# Side chains at the interface between a nanobody and a DUF721 protein

The target was a bacterial DUF721 domain-containing protein.

Target sequence: MKAIGKFLKSKQIERRRDIDSESAFYVFKNIIRVKYGEMGVLNIKPSYYKDGTIFLKINNSNWANEIWLNKQMLIDEINKKIGENEVKEIKLQ

Starting nanobody (numbered sequentially, not by an antibody scheme): EVQLVESGGRLVRTGGSLRLSCAASGFTSSIKLIGWFRQAPGKEREVVAAIFIASGSTWHADSVKGRFTISRDNAKNTVYLQMNSLKPEDTAVYYCAALVYDEGRGMYETYWGQGTQVTVSS

Predicted structure:
Amino acid sequence: MKAIGKFLKSKQIERRRDIDSESAFYVFKNIIRVKYGEMGVLNIKPSYYKDGTIFLKINNSNWANEIWLNKQMLIDEINKKIGENEVKEIKLQ
Amino acid sequence: EVQLVESGGRLVRTGGSLRLSCAASGFTSSIKLIGWFRQAPGKEREVVAAIFIASGSTWHADSVKGRFTISRDNAKNTVYLQMNSLKPEDTAVYYCAALVYDEGRGMYETYWGQGTQVTVSS
Repeated sequence: MKAIGKFLKSKQIERRRDIDSESAFYVFKNIIRVKYGEMGVLNIKPSYYKDGTIFLKINNSNWANEIWLNKQMLIDEINKKIGENEVKEIKLQ
Repeated sequence: EVQLVESGGRLVRTGGSLRLSCAASGFTSSIKLIGWFRQAPGKEREVVAAIFIASGSTWHADSVKGRFTISRDNAKNTVYLQMNSLKPEDTAVYYCAALVYDEGRGMYETYWGQGTQVTVSS
């Protein structure tokens, strides 16, 4: 790939700053592990990431309540870890 | 749908007390929990207290523990926030919000009131 640097520069001109879903999920899972332990990681499953919104599958209402109460704090922690203000919302399924 | 109407916000002196009310109407049987949130100028909205409707259990943020108490009047579908020992840093617009599970869509929904201003003067 002789033009990796050139390719990145052309995308830089377009000023795309979206993070990919794998990066968002990795950061999110680490924050959950620190805050809630492995039981949190097992019960709070990121399903996809679109337009600054992380969608979570939670089949337990107690965990849904916990995440709902802490939405803004979680969003702030994620954005702090990635170094950009990209995540805007968390929605629960 | 769920509608929430806050009331009770006003100007009070440091050390004073105030009680906020949140009246819920509509499909209130589908509400999972009701929380009080606040937003001070230039800050993000933060949760203050919550009450879990099915169990009656309550939760309070550390910043208000011992000073604020959330409670519920089941007969009136009304949730209260009793605020004692008020400080200038408690100055904010206070919102109530309800978490509802929409079975038809398989999603949780949040309903917000319009807010009530609390101002604590020194």

All structures and binding effects described here were computed, and only experiments could confirm them.

## The target helix and the neighbouring strand

The first design combined F52L in CDR2 with T110S in CDR3. F52 had rested against target N65, while T110 had packed against target W68 and hydrogen-bonded to it. The pair was predicted to be beneficial and became the template, the basis for further replacements. S110 kept both interactions, and L52 only grazed N65. Binder L33 gained contact with target L69, and binder E44 came near the like-charged target D76. These shifts did not clearly explain the gain.

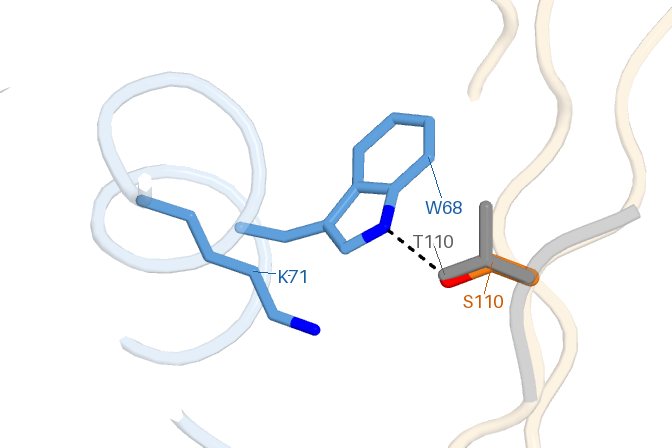
T110S beside target W68 and K71, with the old side chain gray, the new one orange and target residues blue. Throughout, dashed lines are the polar contacts of just the one model drawn; the discussion ignores those that don't recur across predictions.

G106S and M107N altered CDR3 where G106 had brushed, and M107 had packed against, Q93 in a target strand. Predicted affinity decreased sharply. No reliable bound arrangement emerged, so contacts could not be assigned. Losing either glycine's flexibility or methionine's long nonpolar chain may have been responsible.

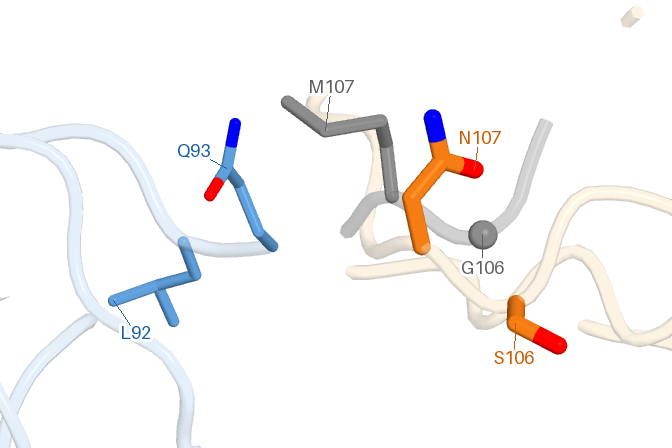
M107N and G106S near target L92 and Q93.

The next design carried L33S in CDR1 and L52Q. L33 had touched N65, W68 and L69 on the target helix, whereas L52 had scarcely reached N65. This combination was predicted to strengthen binding and became the template. S33 hydrogen-bonded to N65 and still touched W68, while Q52 packed against N65. Binder W59 also met target L69, and binder L99 met target A64. Polar side chains plausibly suited the amide of N65 better than leucines had.

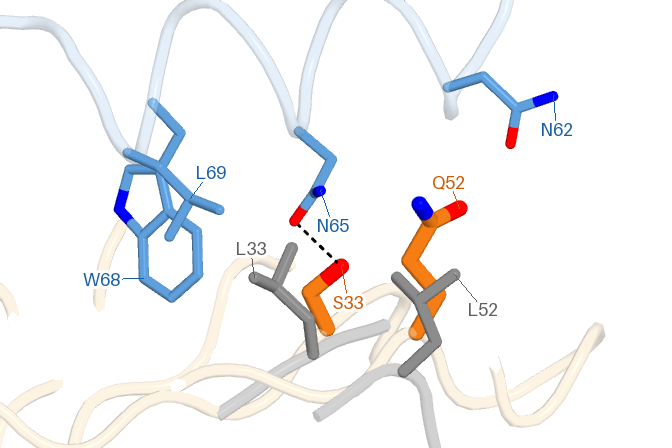
L33S and L52Q with target N62, N65, W68 and L69.

S30G in CDR1 and E109D in CDR3 changed residues that had made no consistent contact with the target. They were predicted to be neutral, and the template was kept. Neither new residue engaged the target, which probably explained the indifference.

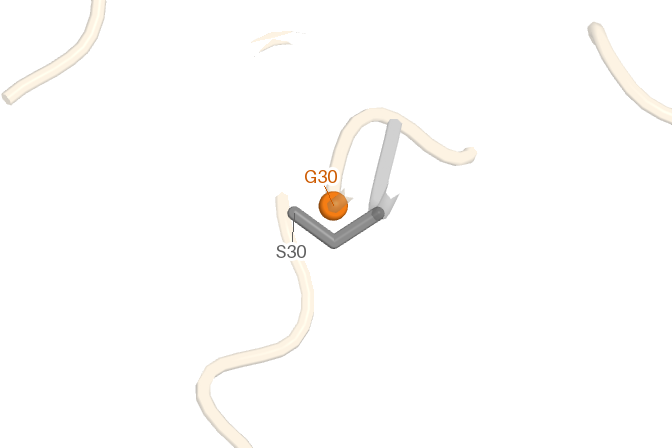
S30G, with no target residue near enough to be drawn.

Q52Y was paired with Y108S in CDR3. Q52 had lain against target N65. Y108 had contacted target A64, L92 and Q93, with a hydrogen bond between its backbone and that of L92. The design was predicted to be severely damaging and yielded no dependable complex. Serine could in principle keep a backbone bond, but it lacked the ring that spanned helix and strand. The bulkier residue at 52 may also have contributed.

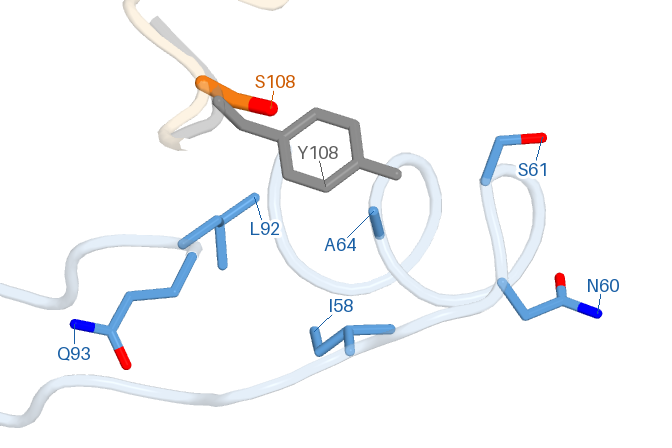
Y108S among target S61, A64, L92 and Q93.

## Beside target W68

I34L and G35Y replaced two CDR1 residues that had only skimmed target W68. Predicted affinity fell steeply, and the nanobody could not be placed with confidence. Glycine has no side chain, so a tyrosine there may have occupied space that W68 needed.

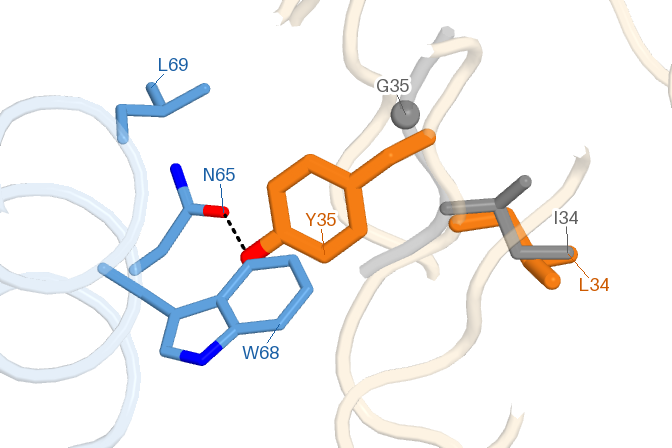
G35Y and I34L near target N65, W68 and L69.

Another design joined G35L, at the edge of target W68, to Q52L, where glutamine had contacted target N65. It was expected to hurt binding greatly, and no trustworthy complex was obtained. Because an earlier template had accommodated L52, crowding at position 35 was the likelier cause.

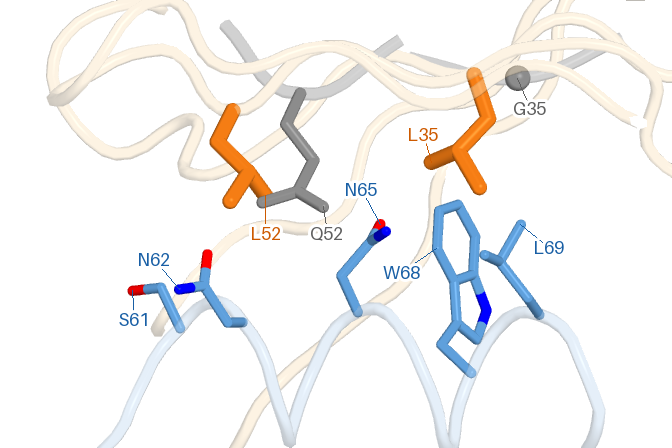
Q52L and G35L with target N62, N65, W68 and L69.

## CDR3 along the target strand

M107E was combined with E109D. M107 had lain across target K91 and Q93, while E109 had no lasting partner. The replacements were predicted to weaken binding. E107 made only glancing contact with target L92 and Q93, forming no salt bridge to K91, and D109 remained unengaged. Since E109D had appeared in a neutral design, lost methionine packing was the more plausible explanation.

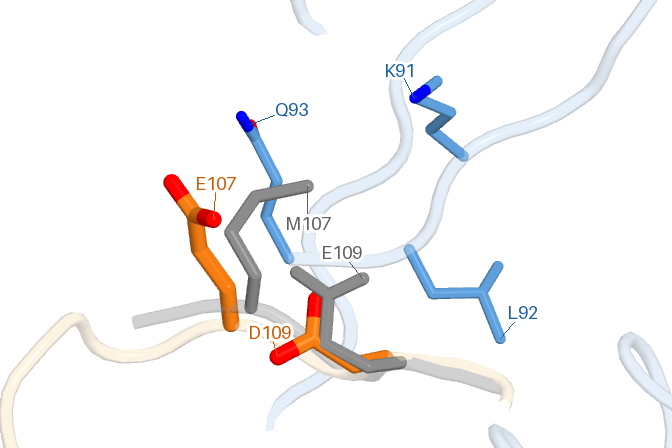
M107E and E109D beside target K91, L92 and Q93.

I34L and M107F changed a marginal neighbour of target W68 and the methionine against target K91 and Q93. The predicted effect was deleterious. L34 remained marginal, and F107 touched Q93 but not K91. A rigid ring perhaps followed the strand less well than a flexible chain, although a cost from I34L could not be excluded.

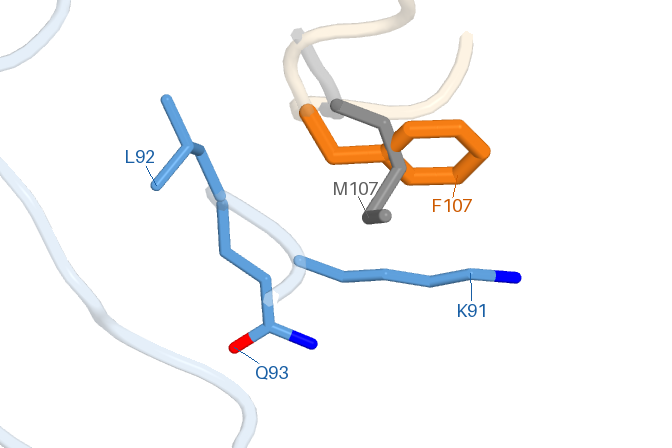
M107F next to target K91, L92 and Q93.

## Between W68 and the strand

G35A and S110T both involved target W68, which G35 had brushed and S110, in this template, had engaged only by a hydrogen bond. Predicted affinity increased, and the design became the template. Both new residues packed against W68 and T110 retained the hydrogen bond, although binder F37 lost its W68 contact. Each replacement added one methyl group, probably filling small gaps around the indole ring. Their separate contributions were unresolved.

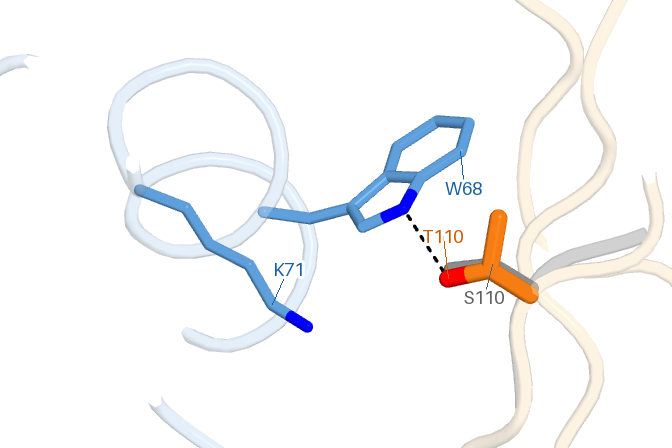
S110T alongside target W68 and K71.

G106A and Y108E replaced the glycine bordering target Q93 and the tyrosine against target A64, L92 and Q93. Together they were predicted to be strongly deleterious. E108 formed a salt bridge with target K71, kept its packing and backbone bond with L92, and added another hydrogen bond to that backbone. However, it no longer touched A64 or Q93, binder M107 also lost Q93, and A106 had no stable contact. The new polar interactions apparently could not make up for lost packing or flexibility.

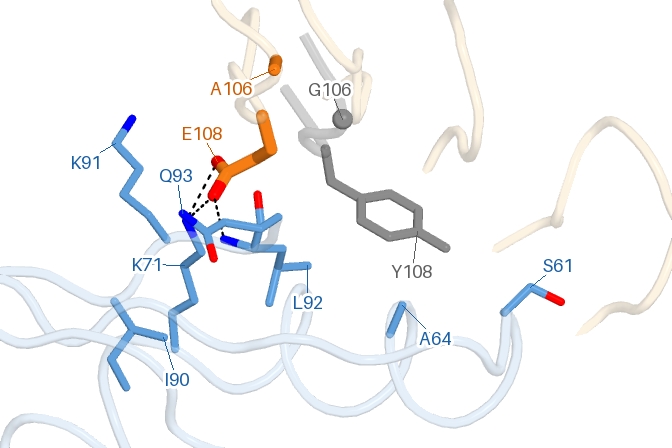
Y108E and G106A with target A64, K71, L92 and Q93.

M107G and Y108G came next. In this template M107 had touched target F55, K91 and Q93, and Y108 target A64, L92 and Q93. A large decrease in affinity was predicted, with no credible binding geometry. Two glycines presumably removed much of the contact surface and also loosened the loop.

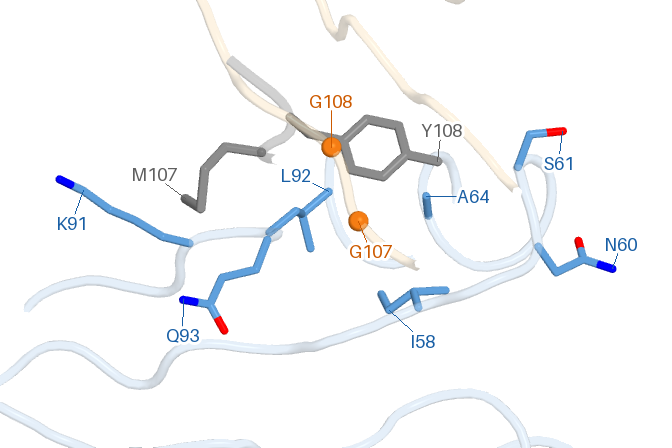
Y108G and M107G near target A64, K91, L92 and Q93.

A50S in CDR2 accompanied L99F in CDR3. A50 had sat against target L69, and L99 against target A64 and W68. The pair was expected to hurt binding. S50 still touched L69, while F99 kept leucine's partners and added target N65 and L92. The contacts alone did not explain the loss, though the ring may have been cramped or the hydroxyl poorly suited to nonpolar L69.

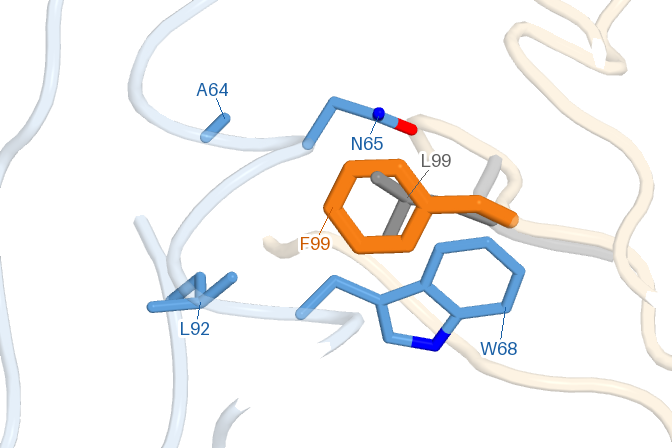
L99F amid target A64, N65, W68 and L92.

A35L and Y108S altered the alanine against target W68 and the tyrosine linking target A64 to the strand. Binding was predicted to weaken greatly, and the modelled complex was too uncertain to interpret. L35 and S108 had each appeared in another strongly disfavored design, consistent with crowding at one site and missing packing at the other.

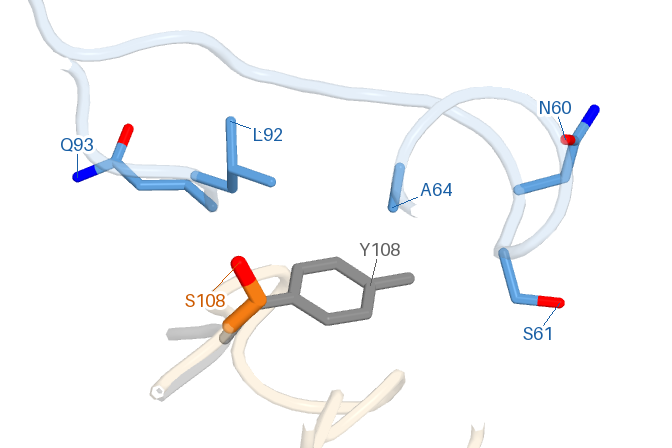
Y108S, overlaid on the template's pose, near target A64, L92 and Q93.

## The helix face from S61 to W68

S33T was tested with M107E. S33 had hydrogen-bonded to target N65 and touched W68, while M107 had contacted target F55, K91 and Q93. Predicted affinity decreased. T33 preserved serine's interactions and added packing against N65, but E107 merely skirted target L92 and Q93. This repeated pattern pointed toward the glutamate as the likelier liability.

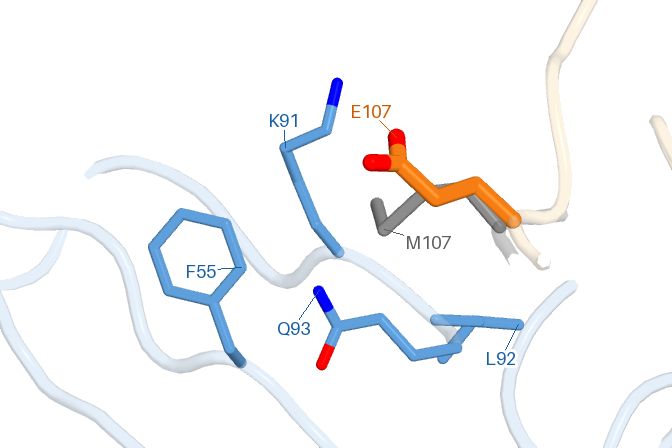
M107E with target F55, K91, L92 and Q93.

K32D in CDR1 was paired with T110V. K32 had lightly touched target S61, and T110 had both packed against and hydrogen-bonded to target W68. The design was predicted to be highly damaging, leaving no well-defined complex. Valine resembles threonine in shape but lacks its hydroxyl, so a lost hydrogen bond was one plausible cause. The charge reversal at 32 was another.

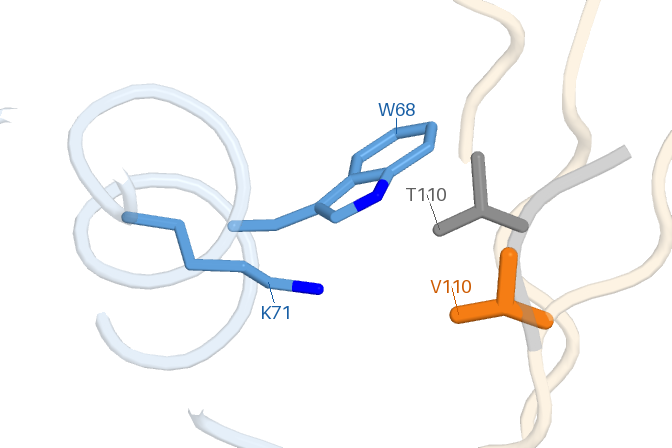
T110V beside target W68 and K71.

K32H and A35F replaced that same lysine near target S61 and the alanine against target W68. They were expected to hurt binding badly, and the nanobody's placement was uncertain. Phenylalanine, like tyrosine and leucine, was probably too large for position 35, though the histidine's role remained unknown.

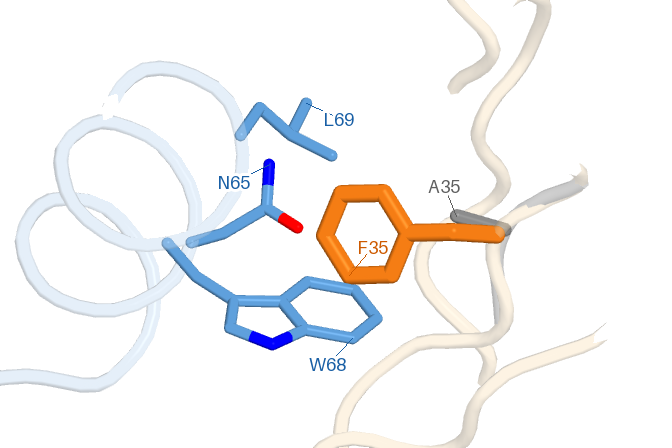
A35F, superimposed on the template's pose, with target N65, W68 and L69.

I34R came with A97F in CDR3. I34 had been at the fringe of target W68, and A97 directly against it. Predicted affinity dropped far below the template's, and no contacts could be read reliably. Phenylalanine may have crowded W68, or arginine may have disturbed the nanobody's fold at a position that usually points inward.

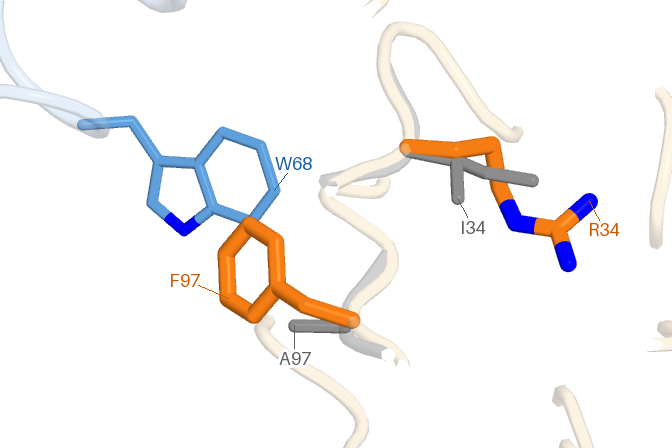
A97F and I34R, overlaid on the template's pose, near target W68.

Q52H and M107Y changed the glutamine against target N65 and the methionine against target F55, K91 and Q93. The combination was predicted to be deleterious. H52 packed against target S61, N62 and N65 and hydrogen-bonded to the first two, and binder E44 was no longer close to target D76. Y107, however, retained only Q93. As with phenylalanine, a ring at 107 may have fitted poorly, here outweighing the apparent gains.

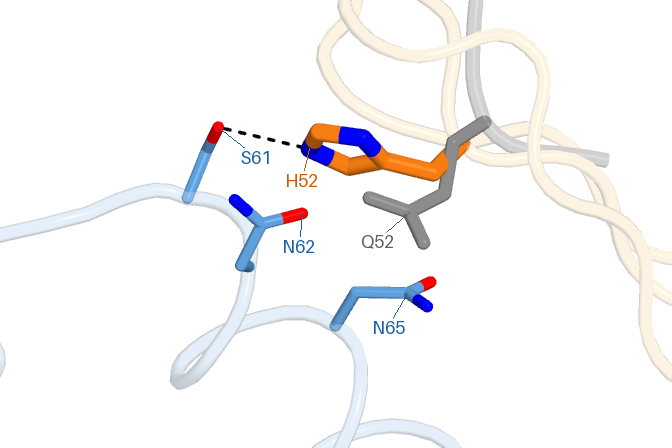
Q52H beside target S61, N62 and N65.

## The interface as a whole

The best design was the template carrying L33S, G35A and F52Q relative to the start, with position 110 returned to threonine. It was predicted to bind far more strongly than the starting nanobody, with moderate confidence in the modelled interface.

Its sequence: EVQLVESGGRLVRTGGSLRLSCAASGFTSSIKSIAWFRQAPGKEREVVAAIQIASGSTWHADSVKGRFTISRDNAKNTVYLQMNSLKPEDTAVYYCAALVYDEGRGMYETYWGQGTQVTVSS

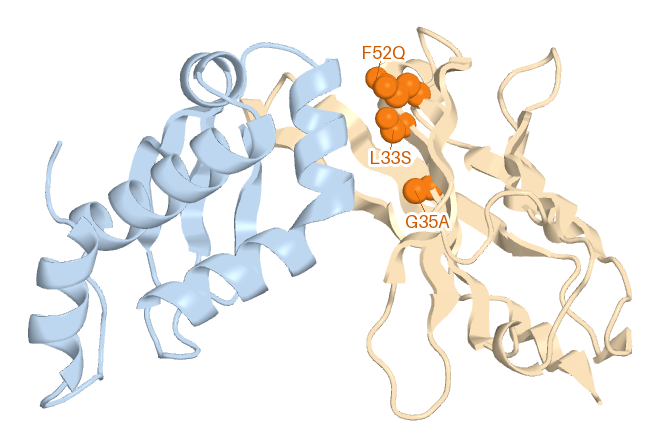
The whole complex, with the target pale blue, the binder pale orange and side chains that differ from the start as orange spheres.

Because replacements came in pairs, preferences at single positions remained inferences. Around target W68, the predictions favored a close fit of modest binder side chains: alanine at 35 and 97, leucine at 99, and a hydroxyl-bearing residue at 110, where threonine supplied both packing and a hydrogen bond. Further along the helix, they favored polar S33 and Q52 facing target N65, and nonpolar A50 against target L69.

At the target strand, they favored flexible methionine at binder position 107, reaching target F55, K91 and Q93, and tyrosine at 108, packing across to target A64 while its backbone paired with target L92. They argued against bulky residues at 35 or 97, removing the hydroxyl at 110, and trading the packing of M107 or Y108 for charge or extra hydrogen bonds.